# Mutating a minibinder against RNA polymerase subunit Rpo11

The binder covers a largely hydrophobic surface formed by two helices and the neighbouring strands of its target, with polar and charged residues around the rim. That target is DNA-directed RNA polymerase subunit Rpo11 from unclassified Euryarchaeota, possibly a single domain of it.

Target sequence: MPVKVLQQDKTELRVRFIGESHTSLQVLRERLNSDKGVDYANYFPGHPDLDEPEFFIRTNKGVDPAKLLKKLLSDIQGDYTALKI

The 71-residue minibinder meets this surface with its second and third helices.

Starting binder: MEKLRRLAEEAEEVPDDGGIASLKRQKSIVDKALKEIDEIEENGEEEDEEEYIETILILLIKAIKILLKVN

Here is the predicted structure of the unmutated complex.
Amino acid sequence: MPVKVLQQDKTELRVRFIGESHTSLQVLRERLNSDKGVDYANYFPGHPDLDEPEFFIRTNKGVDPAKLLKKLLSDIQGDYTALKI
Amino acid sequence: MEKLRRLAEEAEEVPDDGGIASLKRQKSIVDKALKEIDEIEENGEEEDEEEYIETILILLIKAIKILLKVN
């Protein structure tokens, strides 16, 4: 499993990505921070020798992080489908 | 939950080569996974919420990579 949940709350989620590129994580951060249900999202690349970045997400009150992530997945699926590949 | 986990495992196996065949396969996997997620939420099957979240995040990264390659 290249993703590990480190901490979970009703409105907070902290995970570790294993072996993921900086480019993909930057897009994830940008998309999350653009979502109206997200208070704050950022990631910390960690020590250069470890390459196991930690990603933090805090949602607004009443917004379930898991449902927000599913919504984002659906939004991204819609985006690339519109580009007709 | 087992079907969703299997789909994420399949997504990890798709080559990251930017080829049309790989992109179409990854798109198909993500499409199927979204249907499985809808079914899980409808039935309330959340035996391991951490694994559910981990699986969605894996698929999110794969979907982002699709978007990056077609755009």

All structures and outcomes here are computational predictions, untested by experiment. Each candidate mutates the parent sequence, meaning the best binder so far, and is compared with it.

## L34Q

Problem: What happens when glutamine replaces this leucine in binder helix 2?

Solution: L34Q leaves computed binding about level and is not kept. Glutamine preserves the leucine's packing against target S74 and Q77, loses L73, and hydrogen bonds to the S74 backbone. The new bond may offset the lost hydrophobic contact.

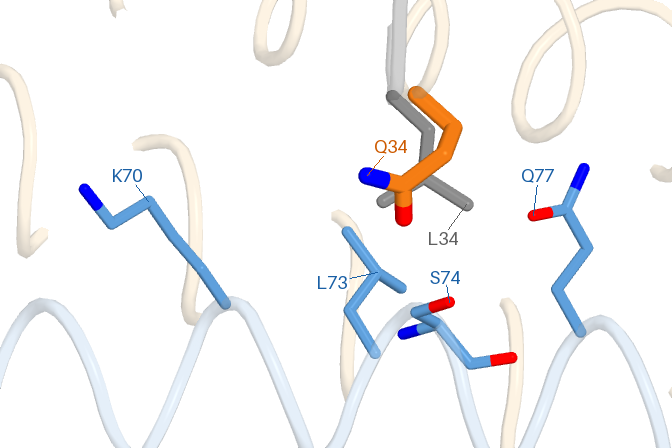
L34Q with target K70, L73, S74 and Q77, showing the old side chain in gray, the new in orange and target residues in blue. The close-ups each come from a single predicted structure, whose polar contacts are dashed; the discussion ignores those that don't recur across predictions.

## E54I+A63V

Problem: How do two branched hydrophobic residues fare in binder helix 3?

Solution: E54I+A63V ranks lower. Isoleucine still touches target V3 and V5 but lacks the glutamate's hydrogen bond to the V5 backbone. Valine reaches target L73 and Y80 as well as I76. Either the lost bond or crowding around the valine could be responsible.

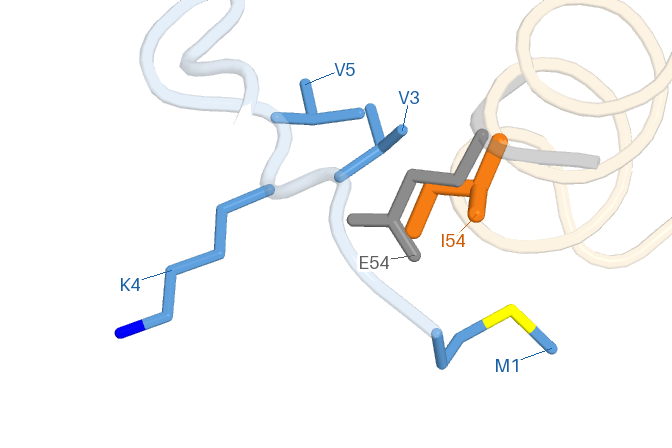
E54I beside target M1, V3, K4 and V5.

## I53F+L60K

Problem: What follows from adding a ring and a charge to helix 3?

Solution: I53F+L60K is predicted to impair binding severely. Phenylalanine keeps most of the isoleucine's contacts, exchanging target Q8 for K70. Lysine gives up the leucine's packing on target L69 and L72 and hydrogen bonds to Q77. A charge probably suits this hydrophobic patch poorly, although neither mutation is tested alone.

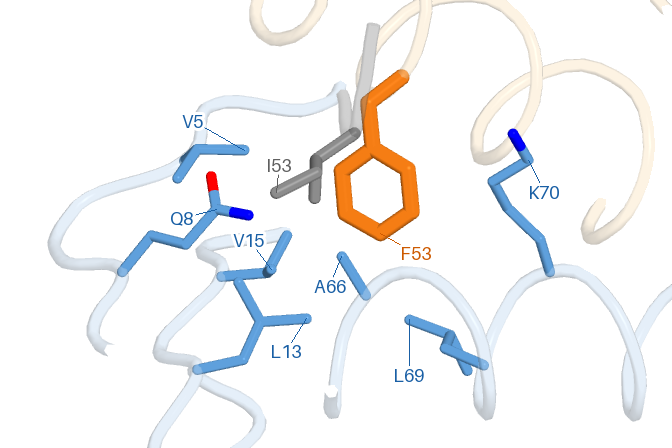
I53F among target V5, Q8, L13, A66 and K70.

## Q26M

Problem: What does methionine do in place of this helix 2 glutamine?

Solution: With Q26M, the modelled interaction gets stronger. Glutamine has no consistent contact with the target, whereas methionine lies against target Y80. Its flexible, sulfur-containing side chain suits an aromatic ring, which plausibly explains the gain. Q26M joins the parent sequence.

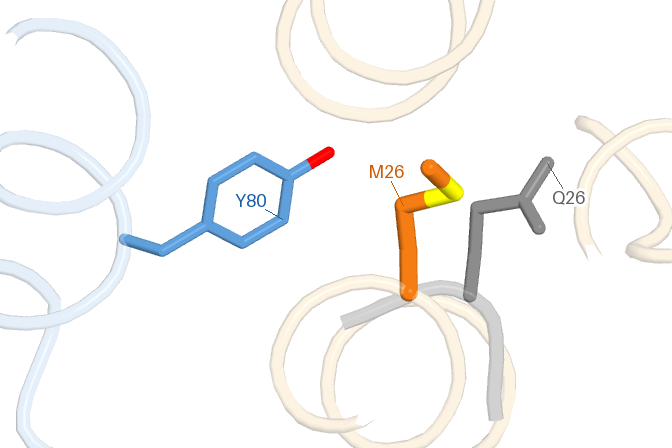
Q26M next to target Y80.

## M26L+D31E

Problem: Do two conservative changes in helix 2 matter?

Solution: Computed binding goes down with M26L+D31E. Leucine only grazes target Y80, where methionine packs, and glutamate touches target Q77 without the aspartate's hydrogen bond. Both chemical classes are preserved, so side-chain reach or shape seems to matter at one or both sites.

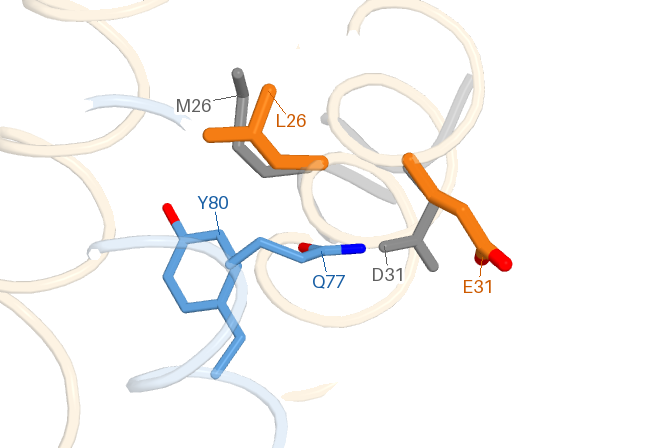
D31E and M26L with target Q77 and Y80.

## L34S+E54W

Problem: What if a helix 2 residue shrinks while a helix 3 residue grows?

Solution: The predicted effect of L34S+E54W is negative. Serine replaces packing against target L73, S74 and Q77 with a hydrogen bond to Q77. Tryptophan stays on target V3 and V5 but loses K4 and the V5 backbone bond. Either loss could contribute.

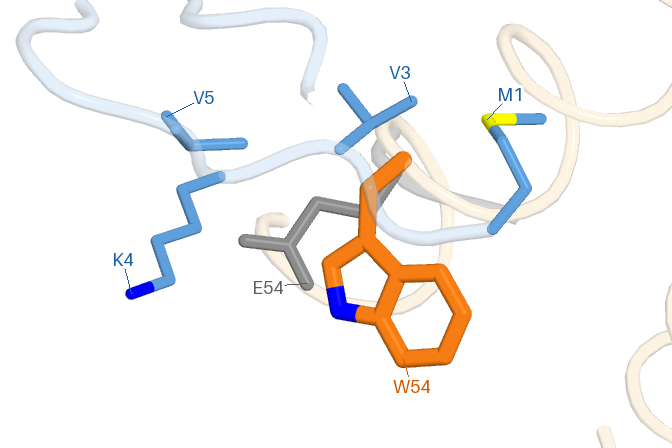
E54W beside target M1, V3, K4 and V5.

## L34W

Problem: How does binder position 34 respond to a large aromatic residue?

Solution: L34W ranks below the parent sequence. Tryptophan retains target S74 and Q77 but trades L73 for K70. Since glutamine also loses L73 without a clear penalty, the ring's bulk is a likelier cause than that loss alone.

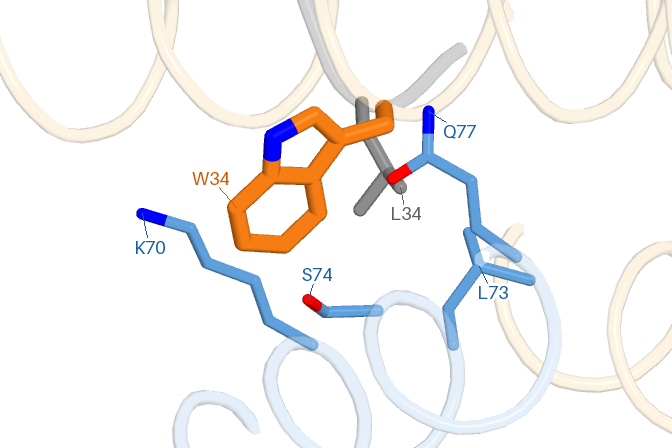
L34W with target K70, L73, S74 and Q77.

## I61V+L68I

Problem: What comes of reshaping two aliphatic residues in helix 3?

Solution: I61V+L68I ranks about the same and is set aside. Valine keeps target F17 and E20 and picks up M1, but no longer reaches S24 or L28. Binder I68 holds target T23 and loses V27. These sites appear to tolerate modest repacking.

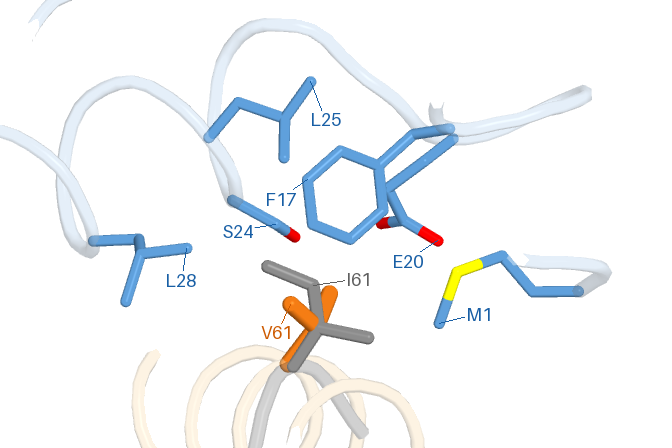
I61V among target M1, F17, E20, S24 and L28.

## L60M+A63V

Problem: How do two hydrophobic replacements in the middle of helix 3 fare?

Solution: The modelled interaction gets much weaker with L60M+A63V. Methionine keeps target L72 and L73 and exchanges L28 for L69. Valine adds target I76, but the alanine's backbone hydrogen bond to Y80 disappears. A tight fit may be disturbed, though the cost cannot be assigned to either mutation.

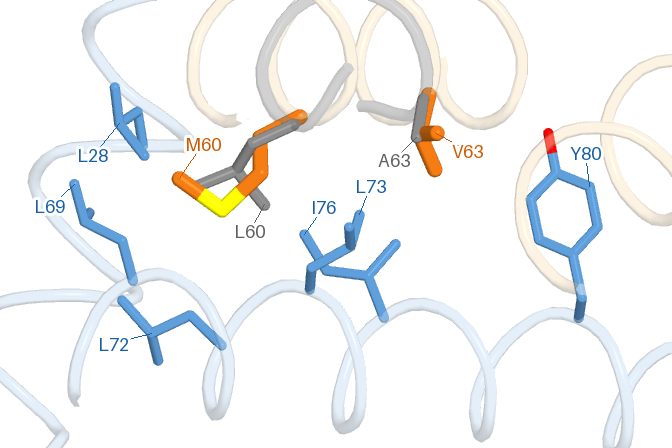
L60M and A63V with target L28, L69, L72, L73, I76 and Y80.

## E12M+L34N

Problem: What results from methionine in helix 1 and asparagine in helix 2?

Solution: E12M+L34N is predicted to impair binding. Methionine touches target P2, as glutamate does. Asparagine loses target S74 but hydrogen bonds to Q77 and the L73 backbone. The contacts offer no clear explanation, though new bonds need not repay the cost of taking a polar group out of water.

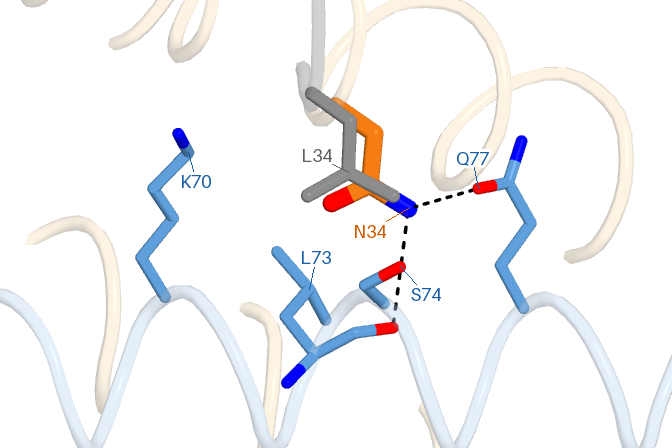
L34N beside target K70, L73, S74 and Q77.

## M26L+D31Q

Problem: What if leucine at binder position 26 accompanies a neutral amide at 31?

Solution: M26L+D31Q lowers computed binding. Again the contact with target Y80 fades and the hydrogen bond to Q77 gives way to simple packing. Both candidates containing M26L share these losses, so their separate costs remain unknown.

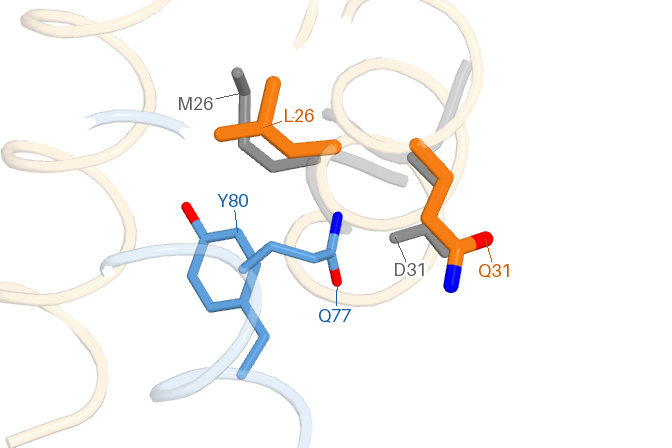
D31Q and M26L with target Q77 and Y80.

## I66V

Problem: Does trimming this helix 3 isoleucine make a difference?

Solution: The predicted effect of I66V is neutral, and the parent sequence stays. Both residues merely brush target Y80, suggesting that this position contributes little to the interface.

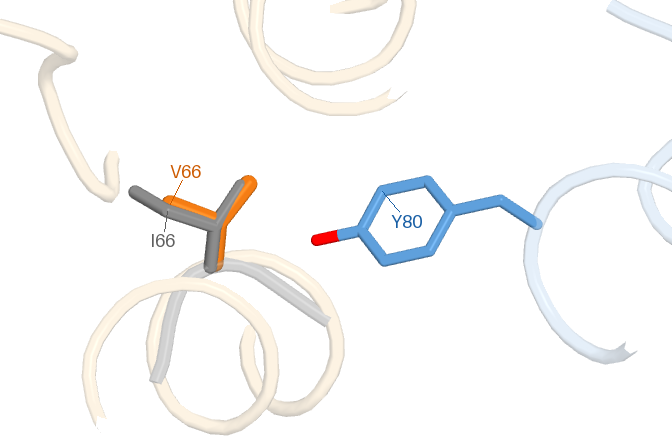
I66V near target Y80.

## K27W+A63V

Problem: What happens when both contacting helices gain bulk?

Solution: K27W+A63V ranks far lower. Tryptophan keeps the lysine's contact with target Y80, adds Q77 and hydrogen bonds to T81. Valine adds target I76, this time preserving the backbone bond to Y80. Loss of that bond therefore cannot explain every A63V result, and crowding by either new residue is possible.

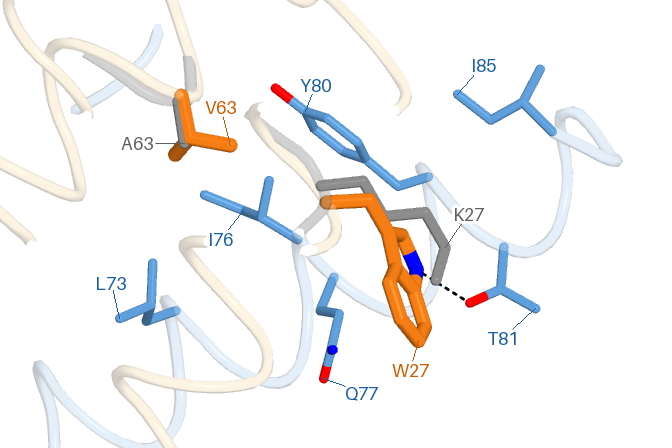
K27W and A63V with target I76, Q77, Y80 and T81.

## V30I

Problem: What does one extra carbon do at this helix 2 position?

Solution: Computed binding holds steady with V30I, so it is not adopted here. Isoleucine keeps the valine's contacts with target L73 and Q77 and also reaches Y80. An added contact does not guarantee a higher rank.

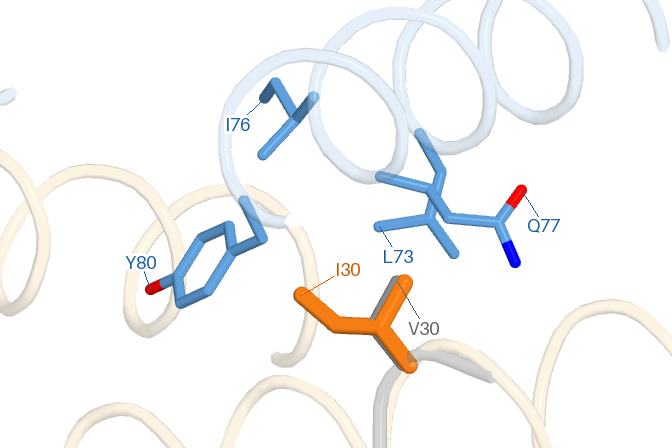
V30I among target L73, I76, Q77 and Y80.

## V30I+I61M

Problem: How does the same isoleucine fare alongside methionine in helix 3?

Solution: V30I+I61M is predicted to improve binding. Binder I30 again reaches target Y80, while M61 touches the same target residues as its predecessor: F17, E20, S24 and L28. Because V30I alone is neutral, the gain points to I61M or the combination. Methionine's flexibility may allow a better fit. Both mutations enter the parent sequence.

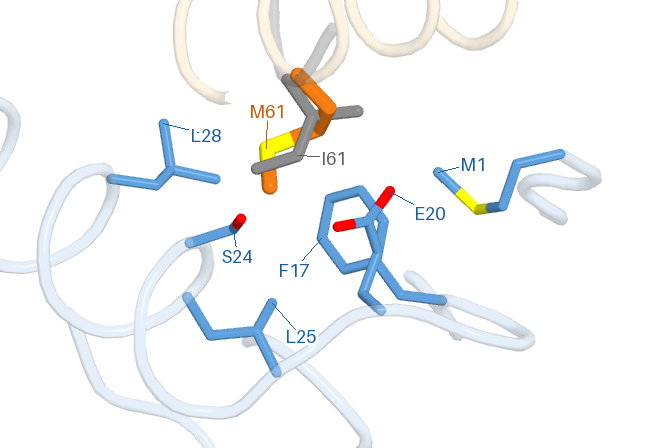
I61M among target F17, E20, S24 and L28.

## I20L+L68I

Problem: What follows from swapping leucine and isoleucine in helices 2 and 3?

Solution: I20L+L68I leaves the modelled interaction essentially unchanged and is not retained. Binder position 20, previously without a stable partner, meets target I85. Position 68 adds target S24 to T23 and V27. These peripheral additions seem to count for little.

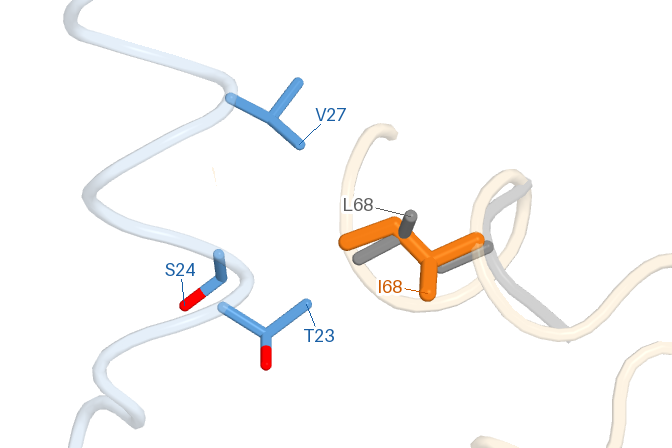
L68I beside target T23, S24 and V27.

## K24E+A63F

Problem: What do a charge reversal in helix 2 and a ring in helix 3 produce?

Solution: Computed binding drops sharply with K24E+A63F. Glutamate loses the lysine's contact with target I85. Phenylalanine meets target I76 and Q77 but gives up the alanine's packing and backbone bond with Y80. The ring may be too large for this site, though K24E could share the cost.

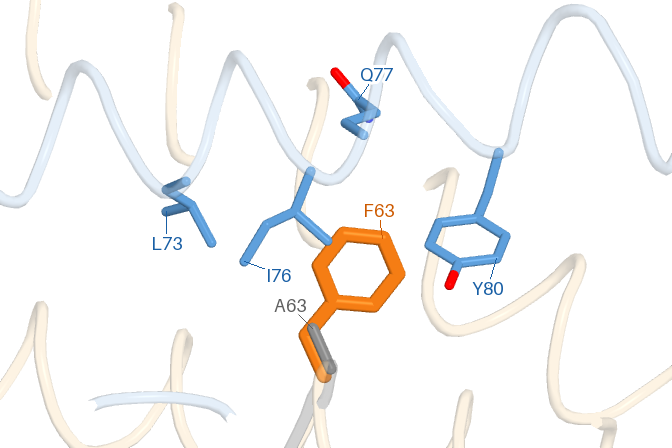
A63F with target L73, I76, Q77 and Y80.

## What this target wants from a binder

The best design carries Q26M+V30I+I61M. It ranks far higher than the start, and its interface is predicted with confidence.

Final binder: MEKLRRLAEEAEEVPDDGGIASLKRMKSIIDKALKEIDEIEENGEEEDEEEYIETILILLMKAIKILLKVN

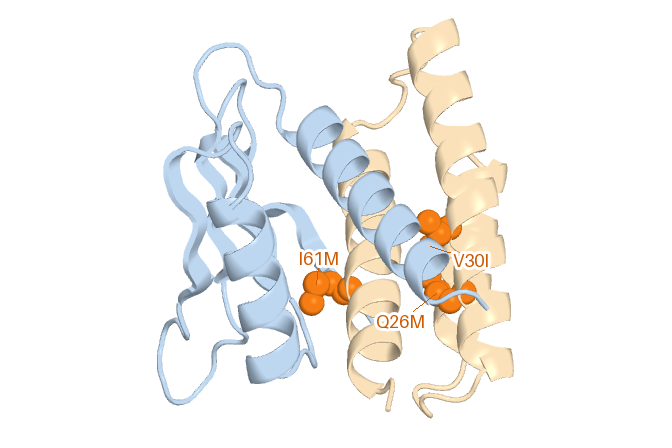
The final complex, with the target in pale blue, the binder in pale orange and side chains that differ from the start as orange spheres.

The predictions favor a hydrophobic face on binder helix 3. Its I53 and L57 cover the target's strands, L60 meets target L72 and L73, and binder I64 meets target V27, L28 and I76. Methionine is favored at binder position 61, beside target F17 and L28, at least when paired with V30I.

On helix 2, they favor methionine at position 26 against target Y80, with binder I30 alongside and leucine or glutamine at 34. Polar contacts border this core: binder D31 hydrogen bonds to target Q77, and binder E54 to the target V5 backbone. Salt bridges join binder D38 and E41 to target K70, and binder K65 to target E20.

The predictions also favor keeping alanine at binder position 63, since every candidate that enlarges it ranks lower, although each carries a second mutation. Tryptophan at 34 is disfavored on its own. Paired mutations suggest, less firmly, avoiding short polar residues at 34, leucine at 26, and replacements that disrupt the contacts of binder D31, E54 or L60.